A tryptophan set in a loop is the landmark of this site on a secreted protein from Mycobacterium. Around it lie acidic loop residues and a stretch of strands bearing tyrosines, a proline and several basic side chains.

The target sequence: MRSVRTLTTATLVAATAFGGLGAAATAGATTKEEVAVNGTFRATSIGDWAQRNDQYFEEPTVVQTWTISSTCDTFQECHGTVTSDLGWTAPLYMSDGQMWKVKHEVPNWERCEDGTAFTGQQTFYFYPVNEYGGYQLGSSTFAGKDKTVGPSGACGQNQWLDIAMPLRLDKLS

The starting design, a 76-residue helical minibinder: REERRRRLKRRQFEEFEELVENIDDEEEQFKAFRKLSEKFKKELDDEEEKKNLDVVVAQIAHKKEDYFEEIRRRRR

Backbone model:
Amino acid sequence: MRSVRTLTTATLVAATAFGGLGAAATAGATTKEEVAVNGTFRATSIGDWAQRNDQYFEEPTVVQTWTISSTCDTFQECHGTVTSDLGWTAPLYMSDGQMWKVKHEVPNWERCEDGTAFTGQQTFYFYPVNEYGGYQLGSSTFAGKDKTVGPSGACGQNQWLDIAMPLRLDKLS
Amino acid sequence: REERRRRLKRRQFEEFEELVENIDDEEEQFKAFRKLSEKFKKELDDEEEKKNLDVVVAQIAHKKEDYFEEIRRRRR
Repeated sequence: MRSVRTLTTATLVAATAFGGLGAAATAGATTKEEVAVNGTFRATSIGDWAQRNDQYFEEPTVVQTWTISSTCDTFQECHGTVTSDLGWTAPLYMSDGQMWKVKHEVPNWERCEDGTAFTGQQTFYFYPVNEYGGYQLGSSTFAGKDKTVGPSGACGQNQWLDIAMPLRLDKLS
Repeated sequence: REERRRRLKRRQFEEFEELVENIDDEEEQFKAFRKLSEKFKKELDDEEEKKNLDVVVAQIAHKKEDYFEEIRRRRR
């Protein structure tokens, strides 16, 4: 085998030329470790495209730095934690192989005209995307939604307040 | 001026709404959204705003929890 050591090297070179064994071994995020979301992200809730109760209503854009830690039991089931530089921490999960979710409460989310504040129930949804918006496992960019809902009866209104914004995550590290 | 930017964004949103209301086929709707998004990118000077439009189009492509979903349901 020492005399065929160059054959092994030549095989690797030939495989590289045809996008061979090395390329096959690096095909996307095919392991459950690559499905897991970990690292520091810039989370942008895009206020320019926000809606209130399904009608266009511009909101302030919210930018957060998230630290995400997760592990996956399977390619379709993962769990973890998000910690935001805004001071909240919440569970993170994915149970359908694609969509990640984070749910938490937002104290003093919005105020009535009389100054009374109420709590919002916030859900972030996100999934990895390529530059064309298609699903792309292993991407450093995510697209999704930031939706927060207030209670029925807040401010004397039967209809609850619903604020939805497109969400973008960009991996920082 | 900020008022000019607000009017631009409202118009862009209204044009997306019209696509949802007027196109039934999901594949055609997505293609129209991408085409309209490219037009809107030319109206923007900020690269971050252009990236944000890509996020809006991505949400439509996945048809999961996108913020245009209620508009589609309203269309009957």

The structures and binding changes described here are computed for each variant, not measured. At the outset, the binder's helix 1 lies against target Asp48, Trp49, Tyr56 and Glu58. Helix 3 runs from target Arg168 past Pro166 to Tyr127, and the loop after it reaches target Lys145 and Gln51.

## Mutant 1: p.Arg34Phe

Swapping in p.Arg34Phe, in helix 2, is predicted to leave a weaker binder. The arginine only grazes target Tyr132, and with phenylalanine the complex cannot be placed reliably. So slight a contact does not explain the loss, and the starting design remains the current lead.

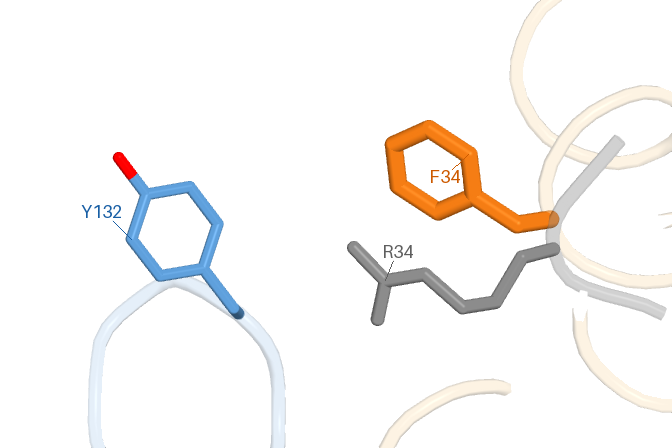
The p.Arg34Phe substitution beside target Tyr132, with the old side chain in gray, the new one in orange and target residues in blue. These views use one predicted model apiece and draw its polar contacts as dashes; the text follows the consensus of the predictions, so the two can differ.

## Mutant 2: p.Asn52His

Our calculations indicate that p.Asn52His, in helix 3, disfavors complex formation. The asparagine rests on target Ile46 and hydrogen-bonds to Arg168. A bulkier ring may not reproduce that geometry, though the mutant gives no trustworthy pose to check. Asparagine stays.

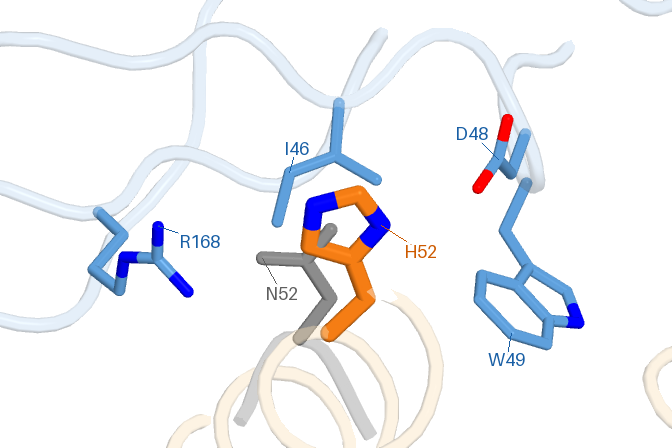
The p.Asn52His substitution among target Ile46, Asp48, Trp49 and Arg168.

## Mutant 3: p.Phe13Ile

Put simply, with p.Phe13Ile in helix 1 the binder is expected to stick about as before. Phenylalanine lies against target Trp49, Gln51 and Tyr56; isoleucine, in a shifted pose, loses Gln51 but keeps the aromatic partners. Nonpolar bulk seems sufficient here, but the current lead is unchanged.

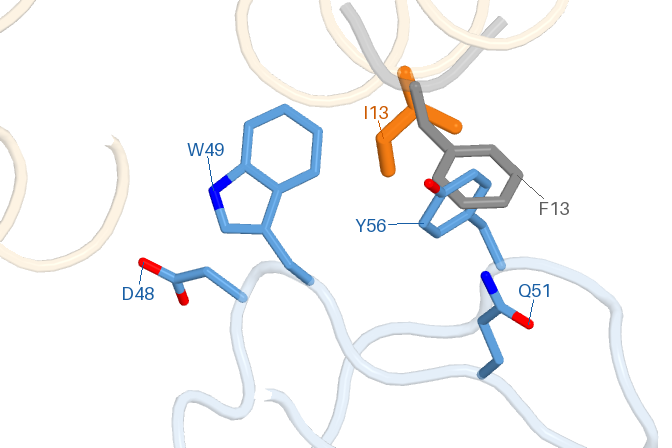
The p.Phe13Ile substitution with target Trp49, Gln51 and Tyr56.

## Mutant 4: p.Gln59Leu

Predicted affinity after p.Gln59Leu, in helix 3, is greatly improved. Glutamine sits on target Gly144 and Pro166, hydrogen-bonding to the glycine backbone. Leucine gives up that bond but covers the same patch, probably without the cost of stripping water from an amide.

Nearby, the backbone of binder Ala58 gains a hydrogen bond to target Tyr127, while binder Tyr67 now meets target Lys145 and bonds to the Ala164 backbone. This mutant becomes the current lead.

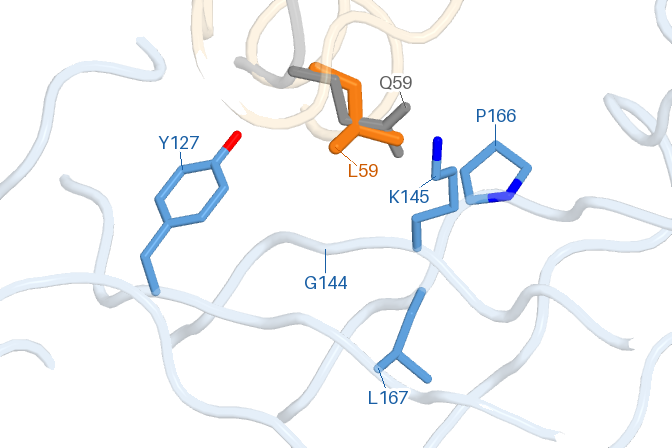
The p.Gln59Leu substitution with target Tyr127, Gly144, Lys145 and Pro166.

## Mutant 5: p.Val55Ser

With p.Val55Ser in helix 3, the complex is predicted to form less readily. Valine touches target Ile46, Ala143 and Arg168, whereas serine reaches only the arginine. A small polar group presumably leaves this nonpolar patch poorly covered, and valine is kept.

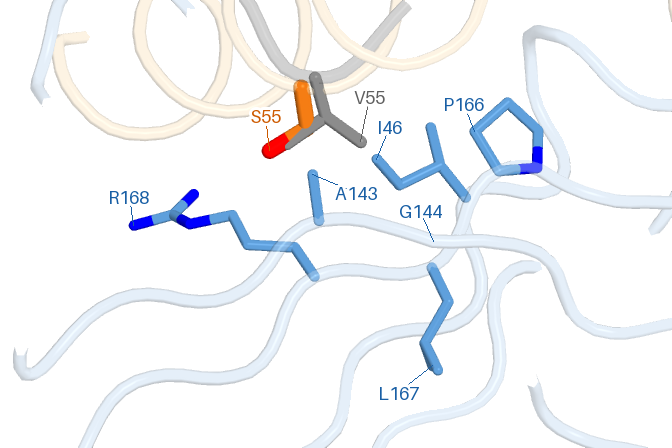
The p.Val55Ser substitution facing target Ile46, Ala143 and Arg168.

## Mutant 6: p.Lys9Trp

Predicted affinity for p.Lys9Trp, in helix 1, stays about the same. Lysine lies along target Asp48 and Trp49; tryptophan keeps Asp48 and trades Trp49 for Glu58. Added contacts elsewhere, including binder Leu59 against target Lys145, bring no clear benefit, so the substitution is not carried forward.

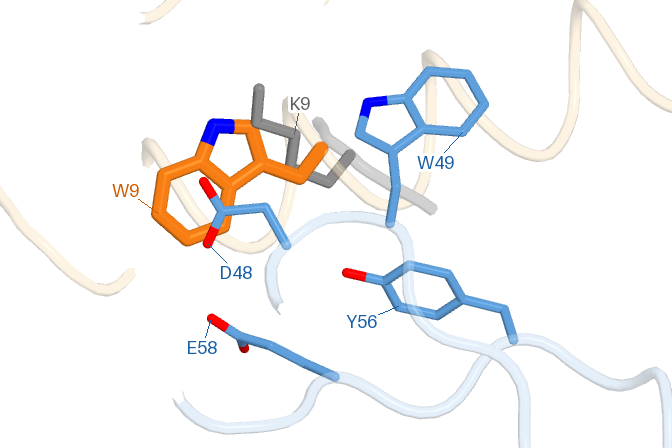
The p.Lys9Trp substitution near target Asp48, Trp49 and Glu58.

## Mutant 7: p.Glu48Gln

Introducing p.Glu48Gln into helix 3 is expected to weaken binding. The glutamate forms a salt bridge with target Arg168, while the neutral amide finds no lasting partner. Binder Lys51 also loses its contact with that arginine, and binder Asn52 its hydrogen bond, suggesting that the charge holds Arg168 in place for its neighbours. Glutamate stays.

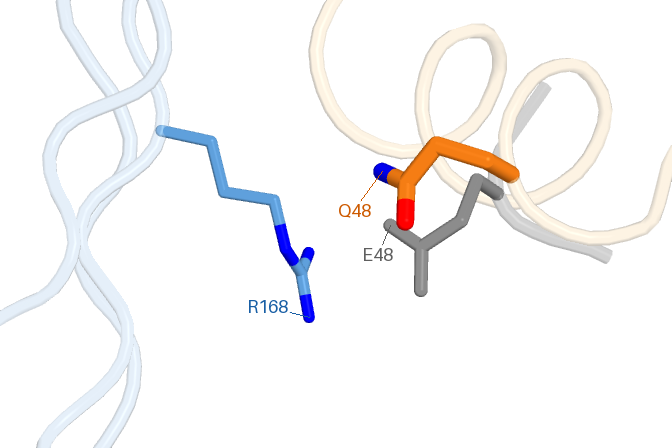
The p.Glu48Gln substitution opposite target Arg168.

## Mutant 8: p.Asn52Gln

The calculations indicate that p.Asn52Gln strongly disfavors the complex. Glutamine still touches target Ile46 but misses the hydrogen bond to Arg168. Binder Glu48 and Lys51 let go of that arginine too, and binder Lys9 leaves target Asp48, although binder His62 picks up target Tyr135. One extra methylene apparently puts the amide out of register. The current lead stands.

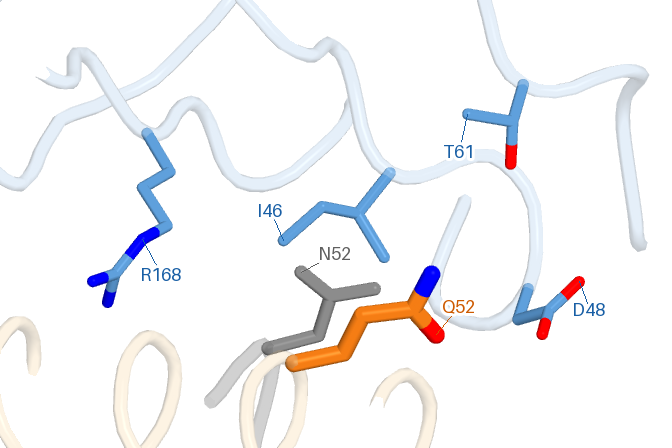
The p.Asn52Gln substitution with target Ile46, Asp48 and Arg168.

## Mutant 9: p.Tyr67Leu

In the model, p.Tyr67Leu, in the loop after helix 3, makes the binder stick less tightly. Tyrosine nestles among target Gln51, Lys145, Ala164, Met165 and Pro166, and hydrogen-bonds to the backbones of Trp49 and Ala164. Leucine, shorter and without a hydroxyl, holds none of these. The pose shifts, and binder Lys64 and Glu65 lose contacts as well, so the tyrosine probably anchors this loop. It is retained.

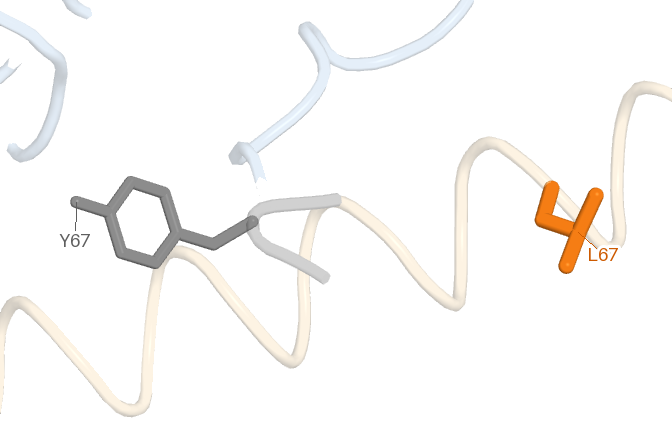
The p.Tyr67Leu substitution, with the old binder overlaid on the new pose and no target residue near enough to draw.

## Mutant 10: p.Asn52Met

Computed affinity after p.Asn52Met is sharply reduced. No dependable pose emerges, but methionine lacks the amide with which asparagine can bond to target Arg168. Together with histidine and glutamine, it points to a need for a short polar side chain, and the current lead keeps asparagine.

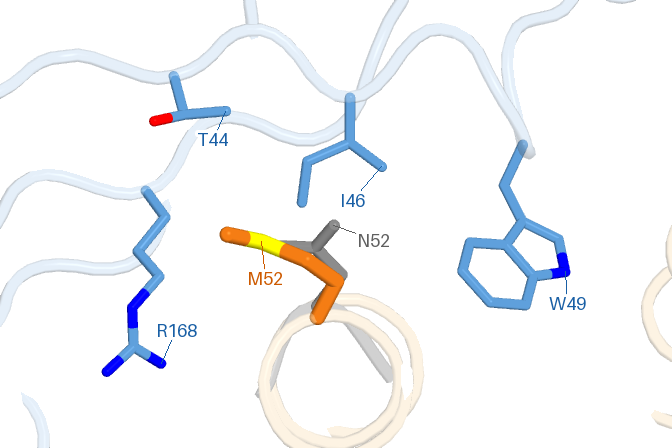
The p.Asn52Met substitution among target Thr44, Ile46, Trp49 and Arg168.

## Mutant 11: p.Leu53Met

If helix 3 takes p.Leu53Met, the complex is expected to form less readily. Both side chains lean on target Trp49, so the contacts do not account for the difference. The more flexible methionine may cost more to immobilize against the ring. Leucine stays.

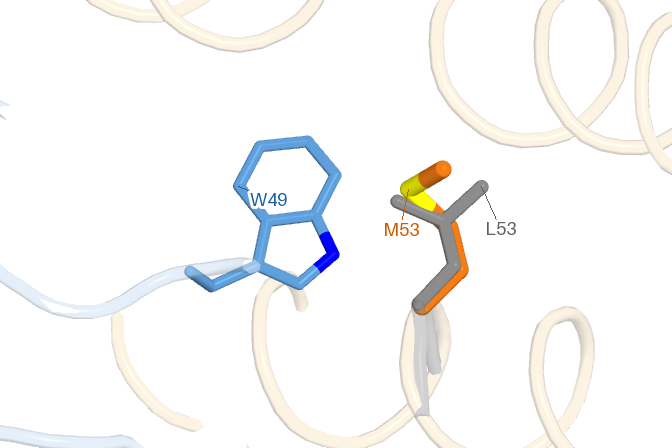
The p.Leu53Met substitution beside target Trp49.

## Mutant 12: p.Arg34Gln and p.Glu65Val

Predicted affinity goes up with p.Arg34Gln in helix 2 and p.Glu65Val in the loop after helix 3. Glutamine drops the arginine's contact with target Tyr132. Valine forfeits the salt bridge to target Lys145 but still touches that residue and Met99, and exchanges Tyr125 for Tyr127. Binder Leu59 gains target Ala143, while binder Ala58 loses its bond to Tyr127.

A nonpolar residue may suit this methionine and tyrosine surface, but neither substitution can be credited alone. Both pass into the current lead.

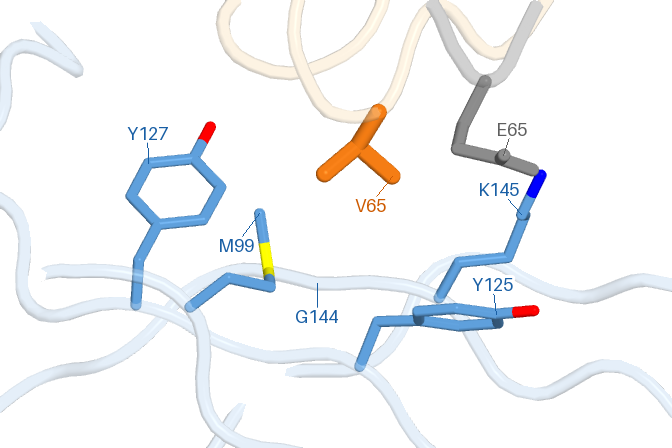
The p.Glu65Val substitution with target Met99, Tyr125, Tyr127 and Lys145.

## Mutant 13: p.Asp54Ser

Swapping p.Asp54Ser into helix 3 gives a weaker predicted binder. Neither residue makes lasting contact with the target, yet the pose moves. Binder Phe13, Leu59 and Val65 part from target Gln51, Tyr127 and Lys145 respectively, while binder Tyr67 settles against Trp49. The effect looks indirect, perhaps through the shape of the helix, and aspartate is kept.

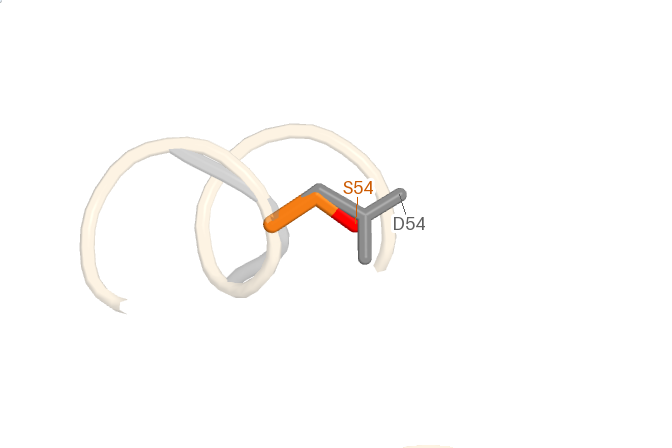
The p.Asp54Ser substitution, with no target residue close enough to draw.

## Mutant 14: p.Ile60Leu

By our calculations p.Ile60Leu, also in helix 3, disfavors complex formation. Neither isomer engages the target steadily, so the interface offers no explanation; packing within the binder is one possibility. The current lead is unchanged.

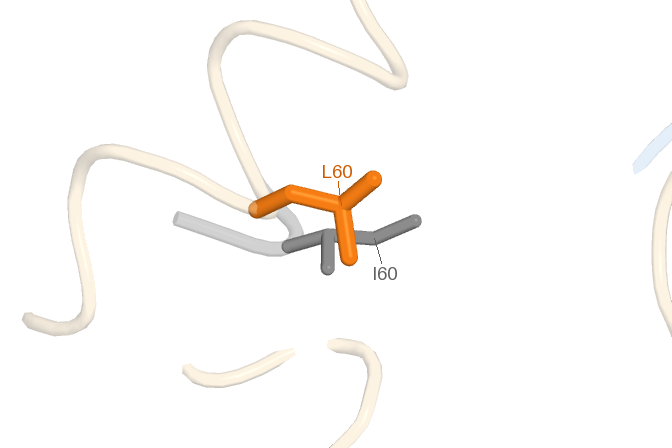
The p.Ile60Leu substitution, too far from any target residue for one to be shown.

## Mutant 15: p.Lys9Arg

Put simply, p.Lys9Arg is predicted to make the binder stick more tightly. In the current lead, lysine lies against target Asp48 and forms a salt bridge with it. Arginine preserves this and also reaches Trp49. Its flat, charged guanidinium plausibly suits an acid beside an aromatic ring, whereas tryptophan offers a flat face without the charge. Arginine is carried forward.

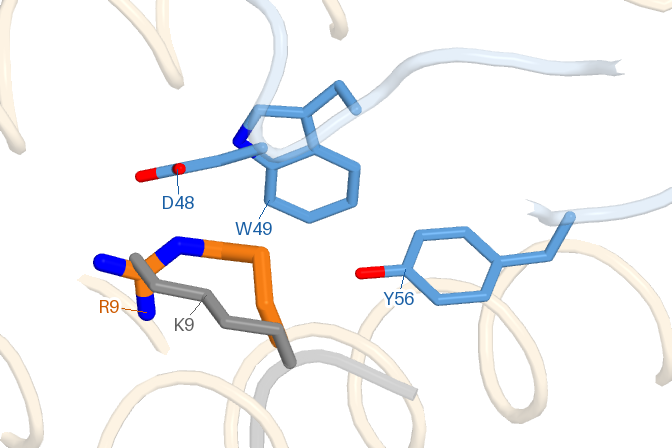
The p.Lys9Arg substitution with target Asp48, Trp49 and Tyr56.

## Mutant 16: p.His62Phe and p.Val65Glu

Modelled affinity is reduced after p.His62Phe in helix 3 together with the loop reversion p.Val65Glu. Histidine bonds to the backbone of target Tyr132 and rests on Gly133; phenylalanine turns instead to Gln98, Met99 and Tyr127. Glutamate recovers its salt bridge with target Lys145 and trades Tyr127 for Tyr125. Binder Lys64 changes partners, and binder Tyr67 loses its bond to the target Gln51 backbone. Either substitution could be responsible, and neither is kept.

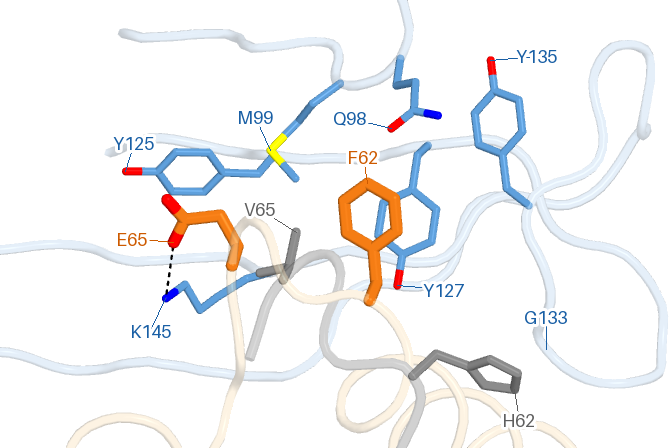
The p.His62Phe and p.Val65Glu substitutions among target Gln98, Met99, Tyr125, Tyr127, Gly133 and Lys145.

## Mutant 17: p.His62Leu

With p.His62Leu, the complex is predicted to form less readily. Leucine meets target Tyr127 and Tyr135 but cannot supply histidine's hydrogen bond to Tyr132, and binder Tyr67 again loses its bond to the target Gln51 backbone. As with phenylalanine, nonpolar contact seems a poor exchange for a directed polar one. Histidine stays.

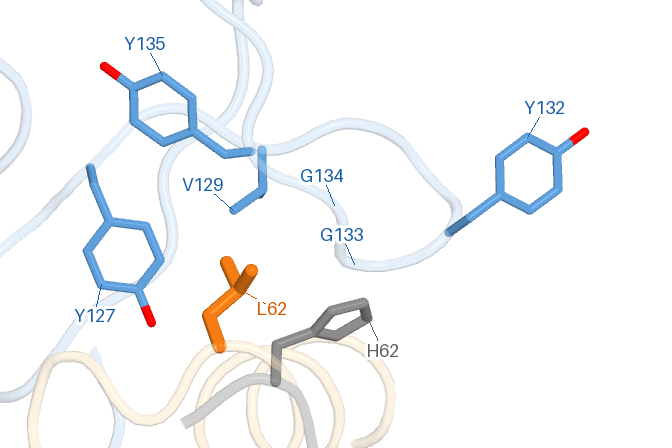
The p.His62Leu substitution near target Tyr127, Tyr132, Gly133 and Tyr135.

## The resulting design

The best design overall is mutant 15, which carries p.Lys9Arg, p.Arg34Gln, p.Gln59Leu and p.Glu65Val. Its predicted binding is far better than that of the starting design, and its interface is modelled with confidence.

Its sequence: REERRRRLRRRQFEEFEELVENIDDEEEQFKAFQKLSEKFKKELDDEEEKKNLDVVVALIAHKKVDYFEEIRRRRR

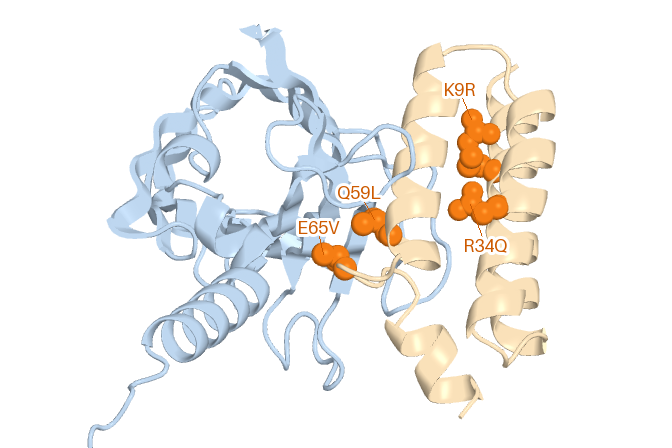
The whole final complex, with the target in pale blue, the binder in pale orange and the side chains that differ from the start as orange spheres.

## What this target wants

The predictions favor a nonpolar centre on helix 3: Leu59 over target Gly144 and Pro166, Val55 over Ile46 and Ala143, and leucine rather than methionine at binder position 53, against Trp49. On helix 1 they favor arginine at position 9, spanning target Asp48 and Trp49, and accept either phenylalanine or isoleucine at position 13.

Around that centre they favor precisely placed polar groups. Binder Glu48 supplies a charge and Asn52 a short amide for target Arg168, while binder His62 and Tyr67 hydrogen-bond to the target backbone. Binder Val65 and Gln34 are supported only as a pair.

Above all, the predictions argue against a larger side chain at binder position 52. They also disfavor neutralizing Glu48, serine at 55, leucine at 62 or 67, and phenylalanine at 34. Even binder Asp54 and Ile60, which have no lasting target contact, should not be assumed free to change.